# Mutating an antibody Fv against the thioesterase PaaI

Target, hydroxyphenylacetyl-CoA thioesterase PaaI: MFDDDRASRALGIELVETGSGFALARMRITDAMVNGHGIAHGGYIFLLADTTFACACNSHGPTTVAARADITFMRPVRVGDLLVARAEERTRFGRSGIYDVSVHRDDEPIAEFRGHSRTLNGSSENQSEGAKP

Starting Fv, numbered sequentially along each chain: VH: EVQLVQSGAEVKKPGESLKISCKGSGYKFANNYLGWVRQMPGKGLEWMGYIKPLLSSTRYSEKFKVQVTISADKSISTAYLQWSSLKASDTAMYYCARLRVTSNPFGYFDVWGQGTLVTVSS VL: DIVMTQTPLSLSVTPGQPASISCRSSQSLSSFIGKNPLHWYLQKPGQSPQLLIYEVSNRFSGVPDRFSGSGSGTDFTLKISRVEAEDVGVYYCMQSKGGLFTFGQGTKVEIK

The predicted pose of the binder on its target:
């Protein structure tokens, strides 16, 4: 899953660990990610959180996609900052799941993200194989 | 100075409910994970679960997932461990501990409460 | 669940002598970044546990340099170069891989 994510790899998102409904990732803020004030665009922070959420919800095996996500940006980040994302399953119900992702710089919260997942119906692994041309 | 202060010892009968507390001070309580650890008489340590109070994000050990509820009230910097129906096998010392996560984002417990002895007997 | 096995379970040491405690995991603790989330705690008689070593070899603040940790993968060791009376208690390893935590069964260290 993560190894085939070209967008995440291009940004230097590093998967640290996964577990059952759990994932850890980190990303360093580069010059390419900041605006003219040296502040990182929120889209990069969102992608870090979203990638970590995807790893957590897919940790159970079946192909699972994002159905909804929201993020609260709490602090700006700048070049050289190392962001750490920790995704944790809040609950699962049927084919749905709720995951919280906390993004920190050191022990300071930078963003809080909630993802709502949906496990794809029938032959989920078959859909993830990309058999269709 | 970081401190975790737990509620006092409890003596209960099987079937009763119980909620014990852990109050944190000297750090940003809502922003830090807090775990619960059980130690049965004469036995080792067992992790039960943790909470990050900011959004009440919890994670449980599979063994304890349906046996206890972990919660927090961030307005008073207090975490809770709760049973709806105690069993004699719940007799143990219960510790709260701050779970430290950093830039190498693995967790470890760095500050511990003094423990709450729970005795459940007929 | 990852099972943590400590040896020995009990250790009686003459003051000033070295002690060594082994901790083995049922699965490799190596993360995707090569770090091992393995930690050591001491519970002195009548006290709460206290952190000694985090992430294999890093001494926690205030821990004397006679305590050292080493290992990787599935095999980890805590060493006390010169055991002192204040080192009496039960030593636990703990792993935190995958966001789940398990302790070893403990090693009781006593003074002869």
């Amino acid at each position: 899953m993560f190894d085939d994510d070209r967008a995440s790899r291009a940004l230097g998102i590093e998967l640290v660990e996964t577990g059952s409904g759990f994932a850890l990732a980190r990303m360093r803020i580069t010059d390419a990610m900041v605006n003219g004030h040296g502040i990182a665009h929120g889209g990069y922070i969102f992608l870090l959180a979203d990638t970590t959420f995807a790893c957590a919800c897919n940790s159970h095996g079946p192909t699972t996609v994002a159905a909804r996500a929201d993020i609260t940006f709490m602090r700006p980040v700048r070049v050289g900052d190392l962001l750490v994302a920790r995704a944790e399953e809040r609950t699962r119900f049927g084919r749905s799941g709720i995951y919280d992702v906390s993004v920190h710089r050191d022990d300071e919260p930078i963003a809080e993200f909630r993802g709502h997942s949906r496990t794809l119906n029938g032959s989920s692994e078959n859909q993830s194989e990309g058999a269709k041309p | 100075e970081v401190q975790l202060v737990q509620s006092g010892a409890e003596v209960k009968k099987p079937g009763e409910s119980l909620k014990i507390s852990c109050k944190g001070s000297g750090y940003k309580f809502a922003n830090n994970y807090l775990g619960w650890v059980r130690q049965m008489p004469g036995k080792g340590l067992e992790w039960m679960g943790y909470i990050k109070p900011l959004l009440s994000s919890t994670r449980y050990s599979e063994k304890f997932k349906v046996q206890v509820t972990i919660s927090a009230d961030k307005s008073i910097s207090t975490a809770y461990l709760q049973w709806s129906s105690l069993k004699a096998s719940d007799t143990a010392m219960y510790y709260c501990a701050r779970l430290r996560v950093t830039s190498n984002p693995f967790g470890y417990f760095d500050v511990w409460g003094q423990g709450t002895l729970v005795t459940v007997s007929s | 669940d990852i099972v943590m096995t400590q040896t020995p379970l009990s250790l009686s040491v003459t003051p000033g002598q070295p002690a060594s405690i082994s901790c083995r995991s049922s699965q490799s603790l190596s993360s995707f970044i090569g770090k091992n989330p393995l930690h050591w705690y001491l519970q002195k008689p009548g006290q709460s546990p206290q952190l000694l070593i985090y992430e294999v070899s890093n001494r926690f603040s205030g821990v004397p340099d006679r305590f050292s940790g080493s290992g990787s993968g599935t095999d980890f060791t805590l060493k006390i170069s010169r055991v002192e009376a204040e080192d009496v208690g039960v030593y636990y390893c703990m792993q935190s891989k995958g966001g789940l935590f398990t302790f070893g069964q403990g090693t009781k260290v006593e003074i002869k």

All structures and outcomes here are computed predictions, not experimental measurements.

## Design 1: VH Y33F/VL G99E

Following VH Y33F/VL G99E, predicted binding is greatly reduced. In the starting Fv, VH Tyr33 of CDR-H1 rests against target Arg86 and Glu88, while VL Gly99 of CDR-L3 grazes target Phe22 and Arg86. The mutations remove a hydroxyl and add an acidic side chain. The variant cannot be placed reliably on PaaI, and this design does not separate the two effects. The starting Fv remains the working design.

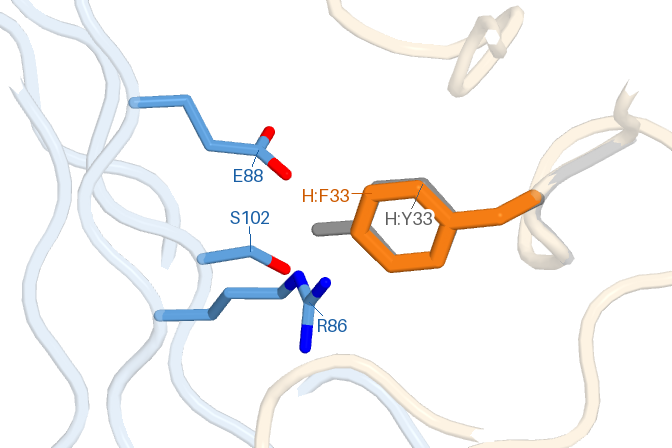
VH Y33F laid onto the starting pose, with the old side chain gray, the new one orange, and target Arg86, Glu88 and Ser102 blue. Here and below, any dashes link polar atoms that lie close in one sampled model; some don't hold up in repeat predictions, and the text doesn't count them.

## Design 2: VL I33E

VL I33E is predicted to strongly disfavor complex formation. VL Ile33 of CDR-L1 lies against target Glu14 and Val16, and with glutamate there, no dependable binding mode emerges. The acid plausibly gives up hydrophobic contact with the valine while repelling the target's glutamate. The mutation is dropped.

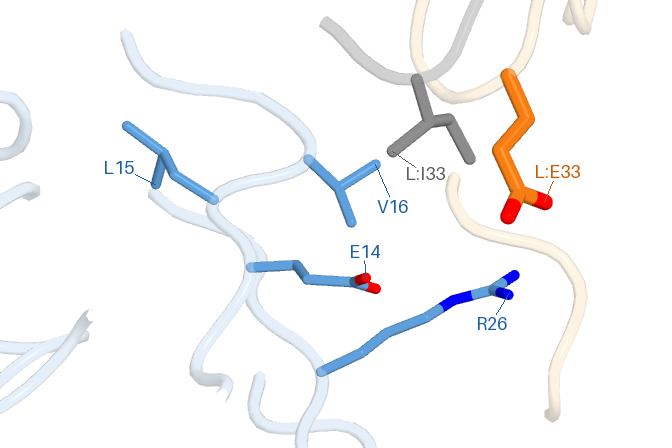
VL I33E with target Glu14, Leu15, Val16 and Arg26.

## Design 3: VH L54R/S57N

Computed binding for VH L54R/S57N is essentially unaltered. In CDR-H2, VH Leu54 contacts target Glu112, whereas the longer arginine lies against target Met74. Asparagine preserves the hydrogen bond from VH Ser57 to target Asp100, suggesting that either small polar side chain can serve. VH Phe106 also picks up contact with target Glu17, but the working design stays as it is.

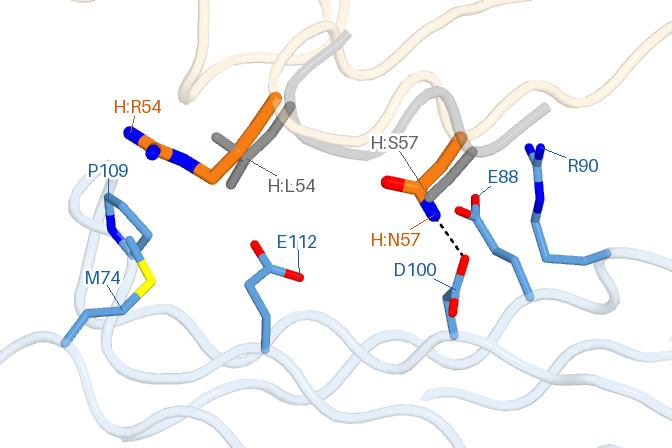
VH L54R/S57N with target Met74, Glu88, Arg90, Asp100, Pro109 and Glu112.

## Design 4: VH S103D/VL F32I

For VH S103D/VL F32I, predicted affinity is flat. The backbone of VH Ser103 in CDR-H3 hydrogen-bonds to target Arg26, while aspartate finds no lasting partner. Isoleucine covers target Leu15, Val16 and Glu17 as VL Phe32 does, but loses the backbone hydrogen bond to that valine. New contacts, from VH Leu54 to target Pro109 and VH Phe106 to target Glu17, may offset these losses. Neither mutation is kept.

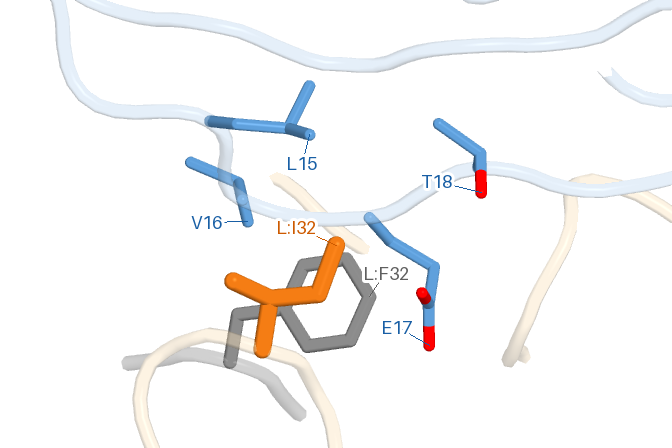
VL F32I with target Leu15, Val16, Glu17 and Thr18.

## Design 5: VL G99S

Following VL G99S, modelled binding falls sharply. VL Gly99 only brushes target Phe22 and Arg86, yet serine leaves the Fv without a convincing placement. Together with Design 1, this suggests that the position lacks room for a side chain or needs a backbone shape that favors glycine. The glycine stays.

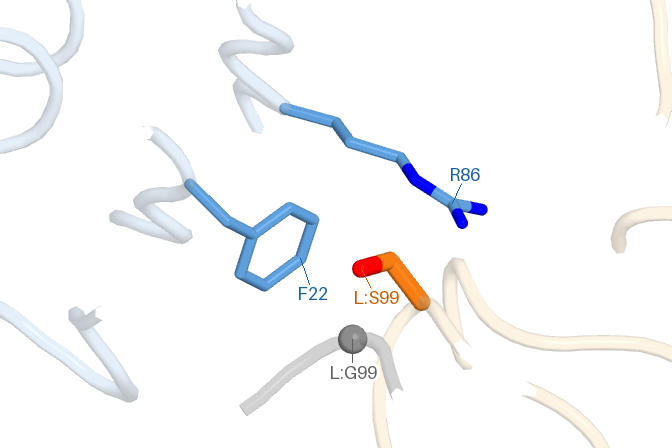
VL G99S with target Phe22 and Arg86.

## Design 6: VH N31D

VH N31D is expected to leave complex formation largely unaffected. Asparagine and aspartate have similar shapes, and both sit against target Pro109 from CDR-H1, so charge seems to matter little here. A hydrogen bond appears between VH Thr102 and target Asp107 without evident benefit, and the mutation is set aside.

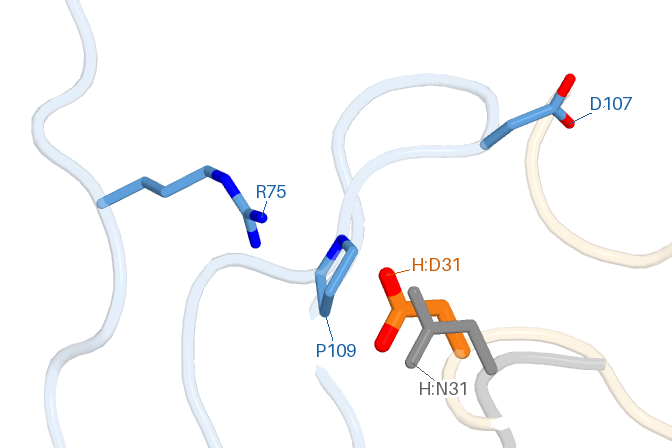
VH N31D with target Arg75, Asp107 and Pro109.

## Design 7: VH T102V

The computed result for VH T102V is about the same binding. VH Thr102 of CDR-H3 scarcely reaches target Val84, whereas valine settles against target His104, Asp106 and Asp107, and VH Phe106 adds target Glu17. A nonpolar side chain may earn little among such polar neighbors. The working design keeps threonine.

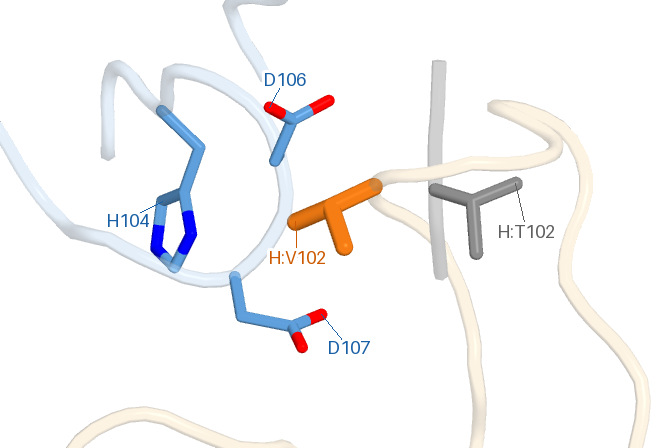
VH T102V with target His104, Asp106 and Asp107.

## Design 8: VH R100H

With VH R100H, predicted affinity holds level. VH Arg100 of CDR-H3 forms a salt bridge with target Asp107, while the shorter, mostly neutral histidine makes no persistent contact. Either the bridge contributes little, or new contacts from VH Arg59 to target Glu88 and VH Phe106 to target Glu17 compensate. Arginine is retained.

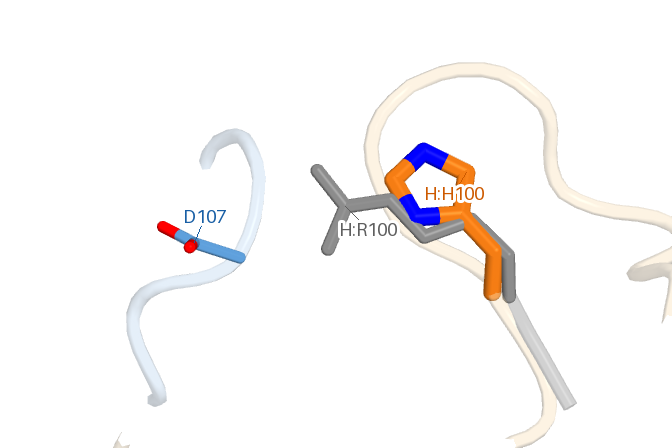
VH R100H with target Asp107.

## Design 9: VH L55F

Following VH L55F, predicted binding is about unchanged. Leucine and phenylalanine both lean on target Glu112 from CDR-H2, and a larger hydrophobic group probably has little to gain beside a carboxylate. The starting Fv is still the working design.

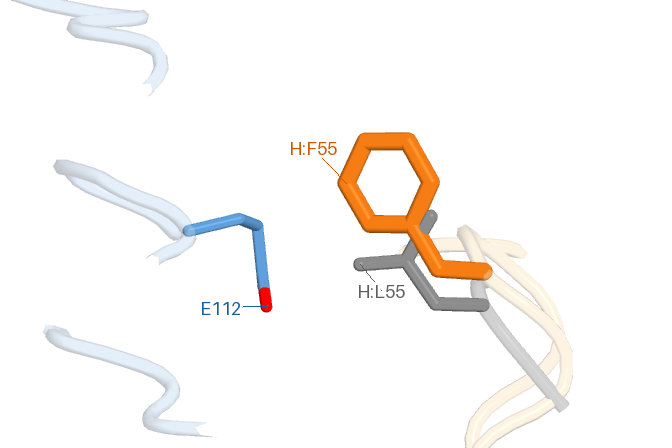
VH L55F with target Glu112.

## Design 10: VH P105G

VH P105G is predicted to strongly favor complex formation. VH Pro105 of CDR-H3 sits on target Val16, Leu24 and Val84, and its backbone hydrogen-bonds to target Arg86. Glycine keeps only the hydrogen bond, but contacts shift elsewhere. VH Arg100 presses against target Asp107, the VH Val101 backbone bonds to that same aspartate, and VL Ser31 meets target Val16.

In exchange, VH Arg59 loses its bond to the target Ser20 backbone, VL Ile33 leaves target Glu14, and VL Lys97 leaves target Glu17. Removing the rigid ring may let the loop seat itself better, outweighing the lost packing. This becomes the working design.

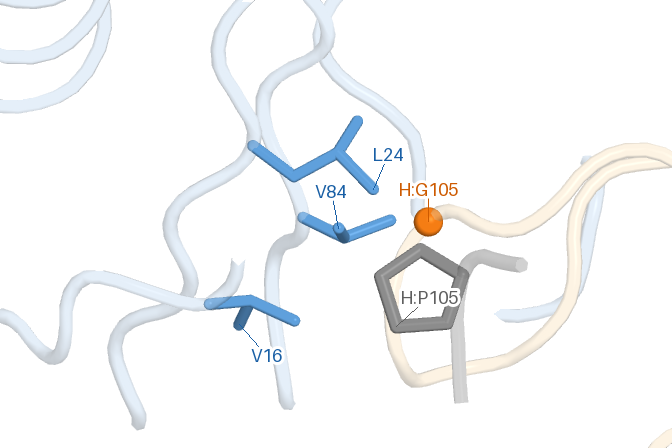
VH P105G with target Val16, Leu24 and Val84.

## Design 11: VL I33H

Computed binding for VL I33H is weaker than for the working design, where VL Ile33 now contacts target Val16 and Arg26. Histidine touches target Glu14 and Val16 and hydrogen-bonds to the target Leu15 backbone. Despite that bond it fares poorly, as glutamate does, suggesting a preference for an aliphatic side chain. Isoleucine stays.

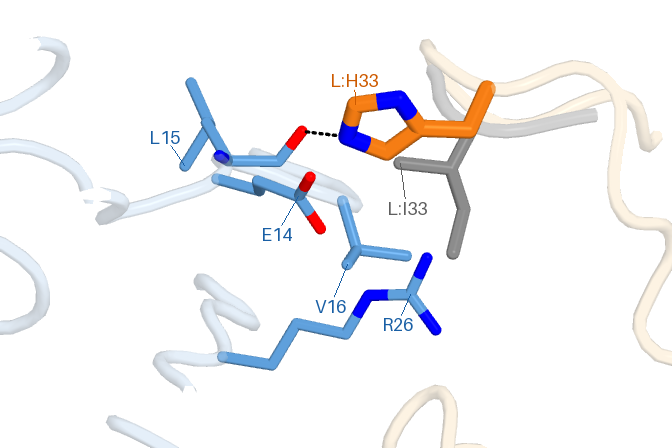
VL I33H with target Glu14, Leu15, Val16 and Arg26.

## Design 12: VH F106L/VL S31G

For VH F106L/VL S31G, predicted affinity is far down. VH Phe106 of CDR-H3 covers target Val16 and Leu24, whereas leucine only skims target Glu17 and Leu24. In CDR-L1, glycine gives up most of VL Ser31's contact with target Val16. The backbone bond from VH Val101 to target Asp107 also disappears. Poorer coverage of the hydrophobic patch is a likely cause, though neither mutation is tested alone. Both are discarded.

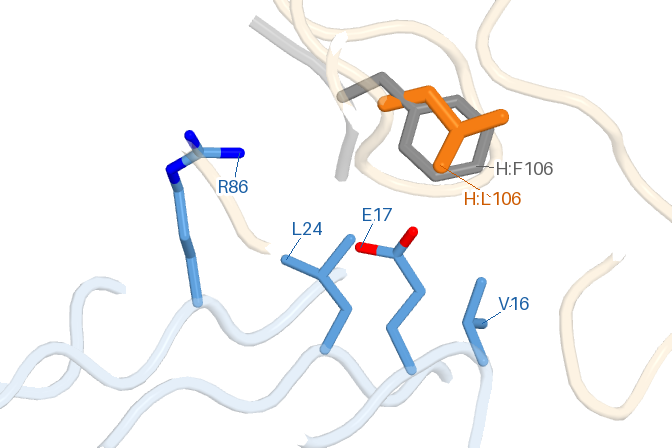
VH F106L with target Val16, Glu17, Leu24 and Arg86.

## Design 13: VH N32R/L55T

Following VH N32R/L55T, predicted binding is enhanced. VH Asn32 of CDR-H1 hardly reaches target Asp107, but the longer arginine hydrogen-bonds to its backbone. VH Leu55 has no stable contact in the working design, while threonine there makes a backbone hydrogen bond to target Arg90. Either polar link, or both, could explain the gain. The pair joins VH P105G in the working design.

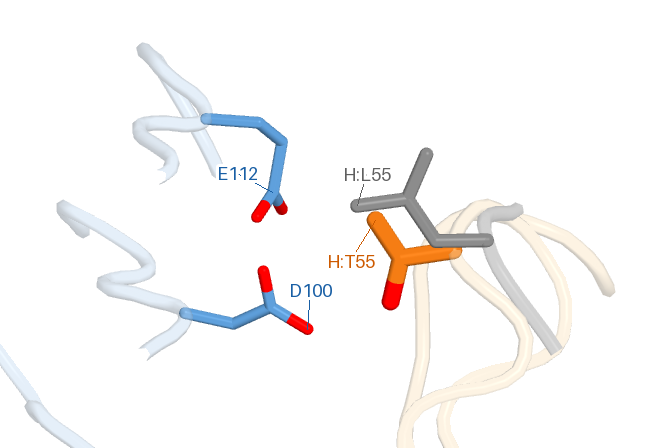
VH L55T with target Asp100 and Glu112.

## Design 14: VH G107L

VH G107L is expected to favor complex formation. VH Gly107 of CDR-H3 makes only glancing contact with target Arg86, and leucine lies against it, probably filling spare space. VH Tyr33 gains a hydrogen bond to the same arginine, VH Thr55 meets target Glu112, and VH Val101 meets target His104. The mutation is carried forward.

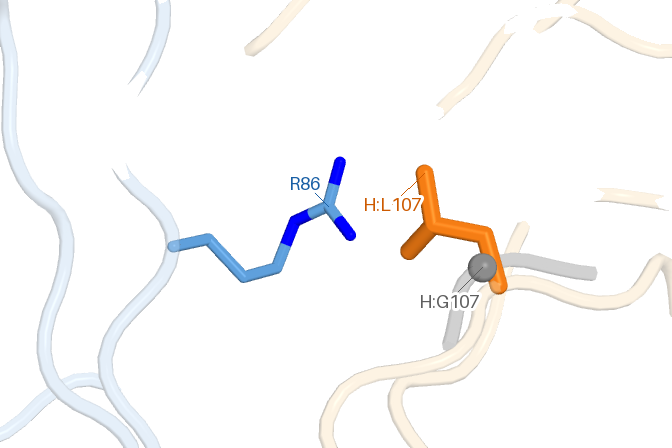
VH G107L with target Arg86.

## The final design

Design 14, carrying VH N32R/L55T/P105G/G107L, ranks best overall, with a confidently modelled interface and far better predicted binding than the starting Fv.

Final sequence: VH: EVQLVQSGAEVKKPGESLKISCKGSGYKFANRYLGWVRQMPGKGLEWMGYIKPLTSSTRYSEKFKVQVTISADKSISTAYLQWSSLKASDTAMYYCARLRVTSNGFLYFDVWGQGTLVTVSS VL: DIVMTQTPLSLSVTPGQPASISCRSSQSLSSFIGKNPLHWYLQKPGQSPQLLIYEVSNRFSGVPDRFSGSGSGTDFTLKISRVEAEDVGVYYCMQSKGGLFTFGQGTKVEIK

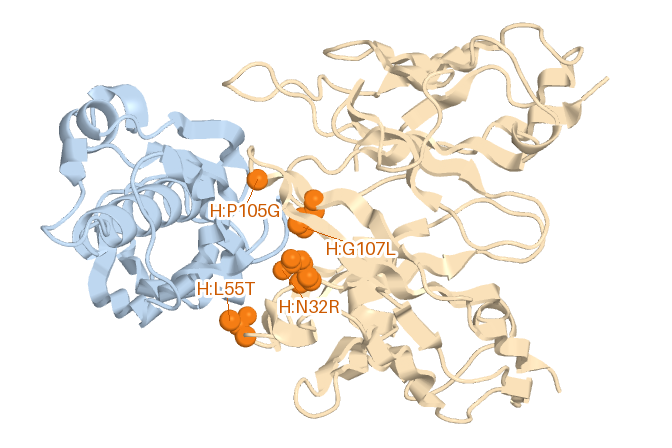
The final complex, with PaaI pale blue, the Fv pale orange, and side chains that differ from the start as orange spheres.

## What PaaI wants from a binder

The predictions favor hydrophobic cover for the target strands around Val16 and Leu24, supplied by VH Phe106, VL Phe32 and VL Ile33. They also favor surrounding target Arg86, with hydrogen bonds from VH Tyr33, VH Tyr50 and the backbone of a flexible VH Gly105, and aliphatic packing from VH Leu107.

The target's acidic residues take basic or polar partners. In the final model, VH Arg32 and Arg100 form salt bridges with target Asp107, VH Lys52 pairs with target Glu112, and VH Ser57 hydrogen-bonds to target Asp100. Some of this is negotiable: in the starting Fv, histidine at VH 100 and asparagine at VH 57 appear tolerated.

The predictions argue against proline at VH 105, a side chain at VL 99, polar or charged replacements for VL Ile33, and shrinking VH Phe106 and VL Ser31 together.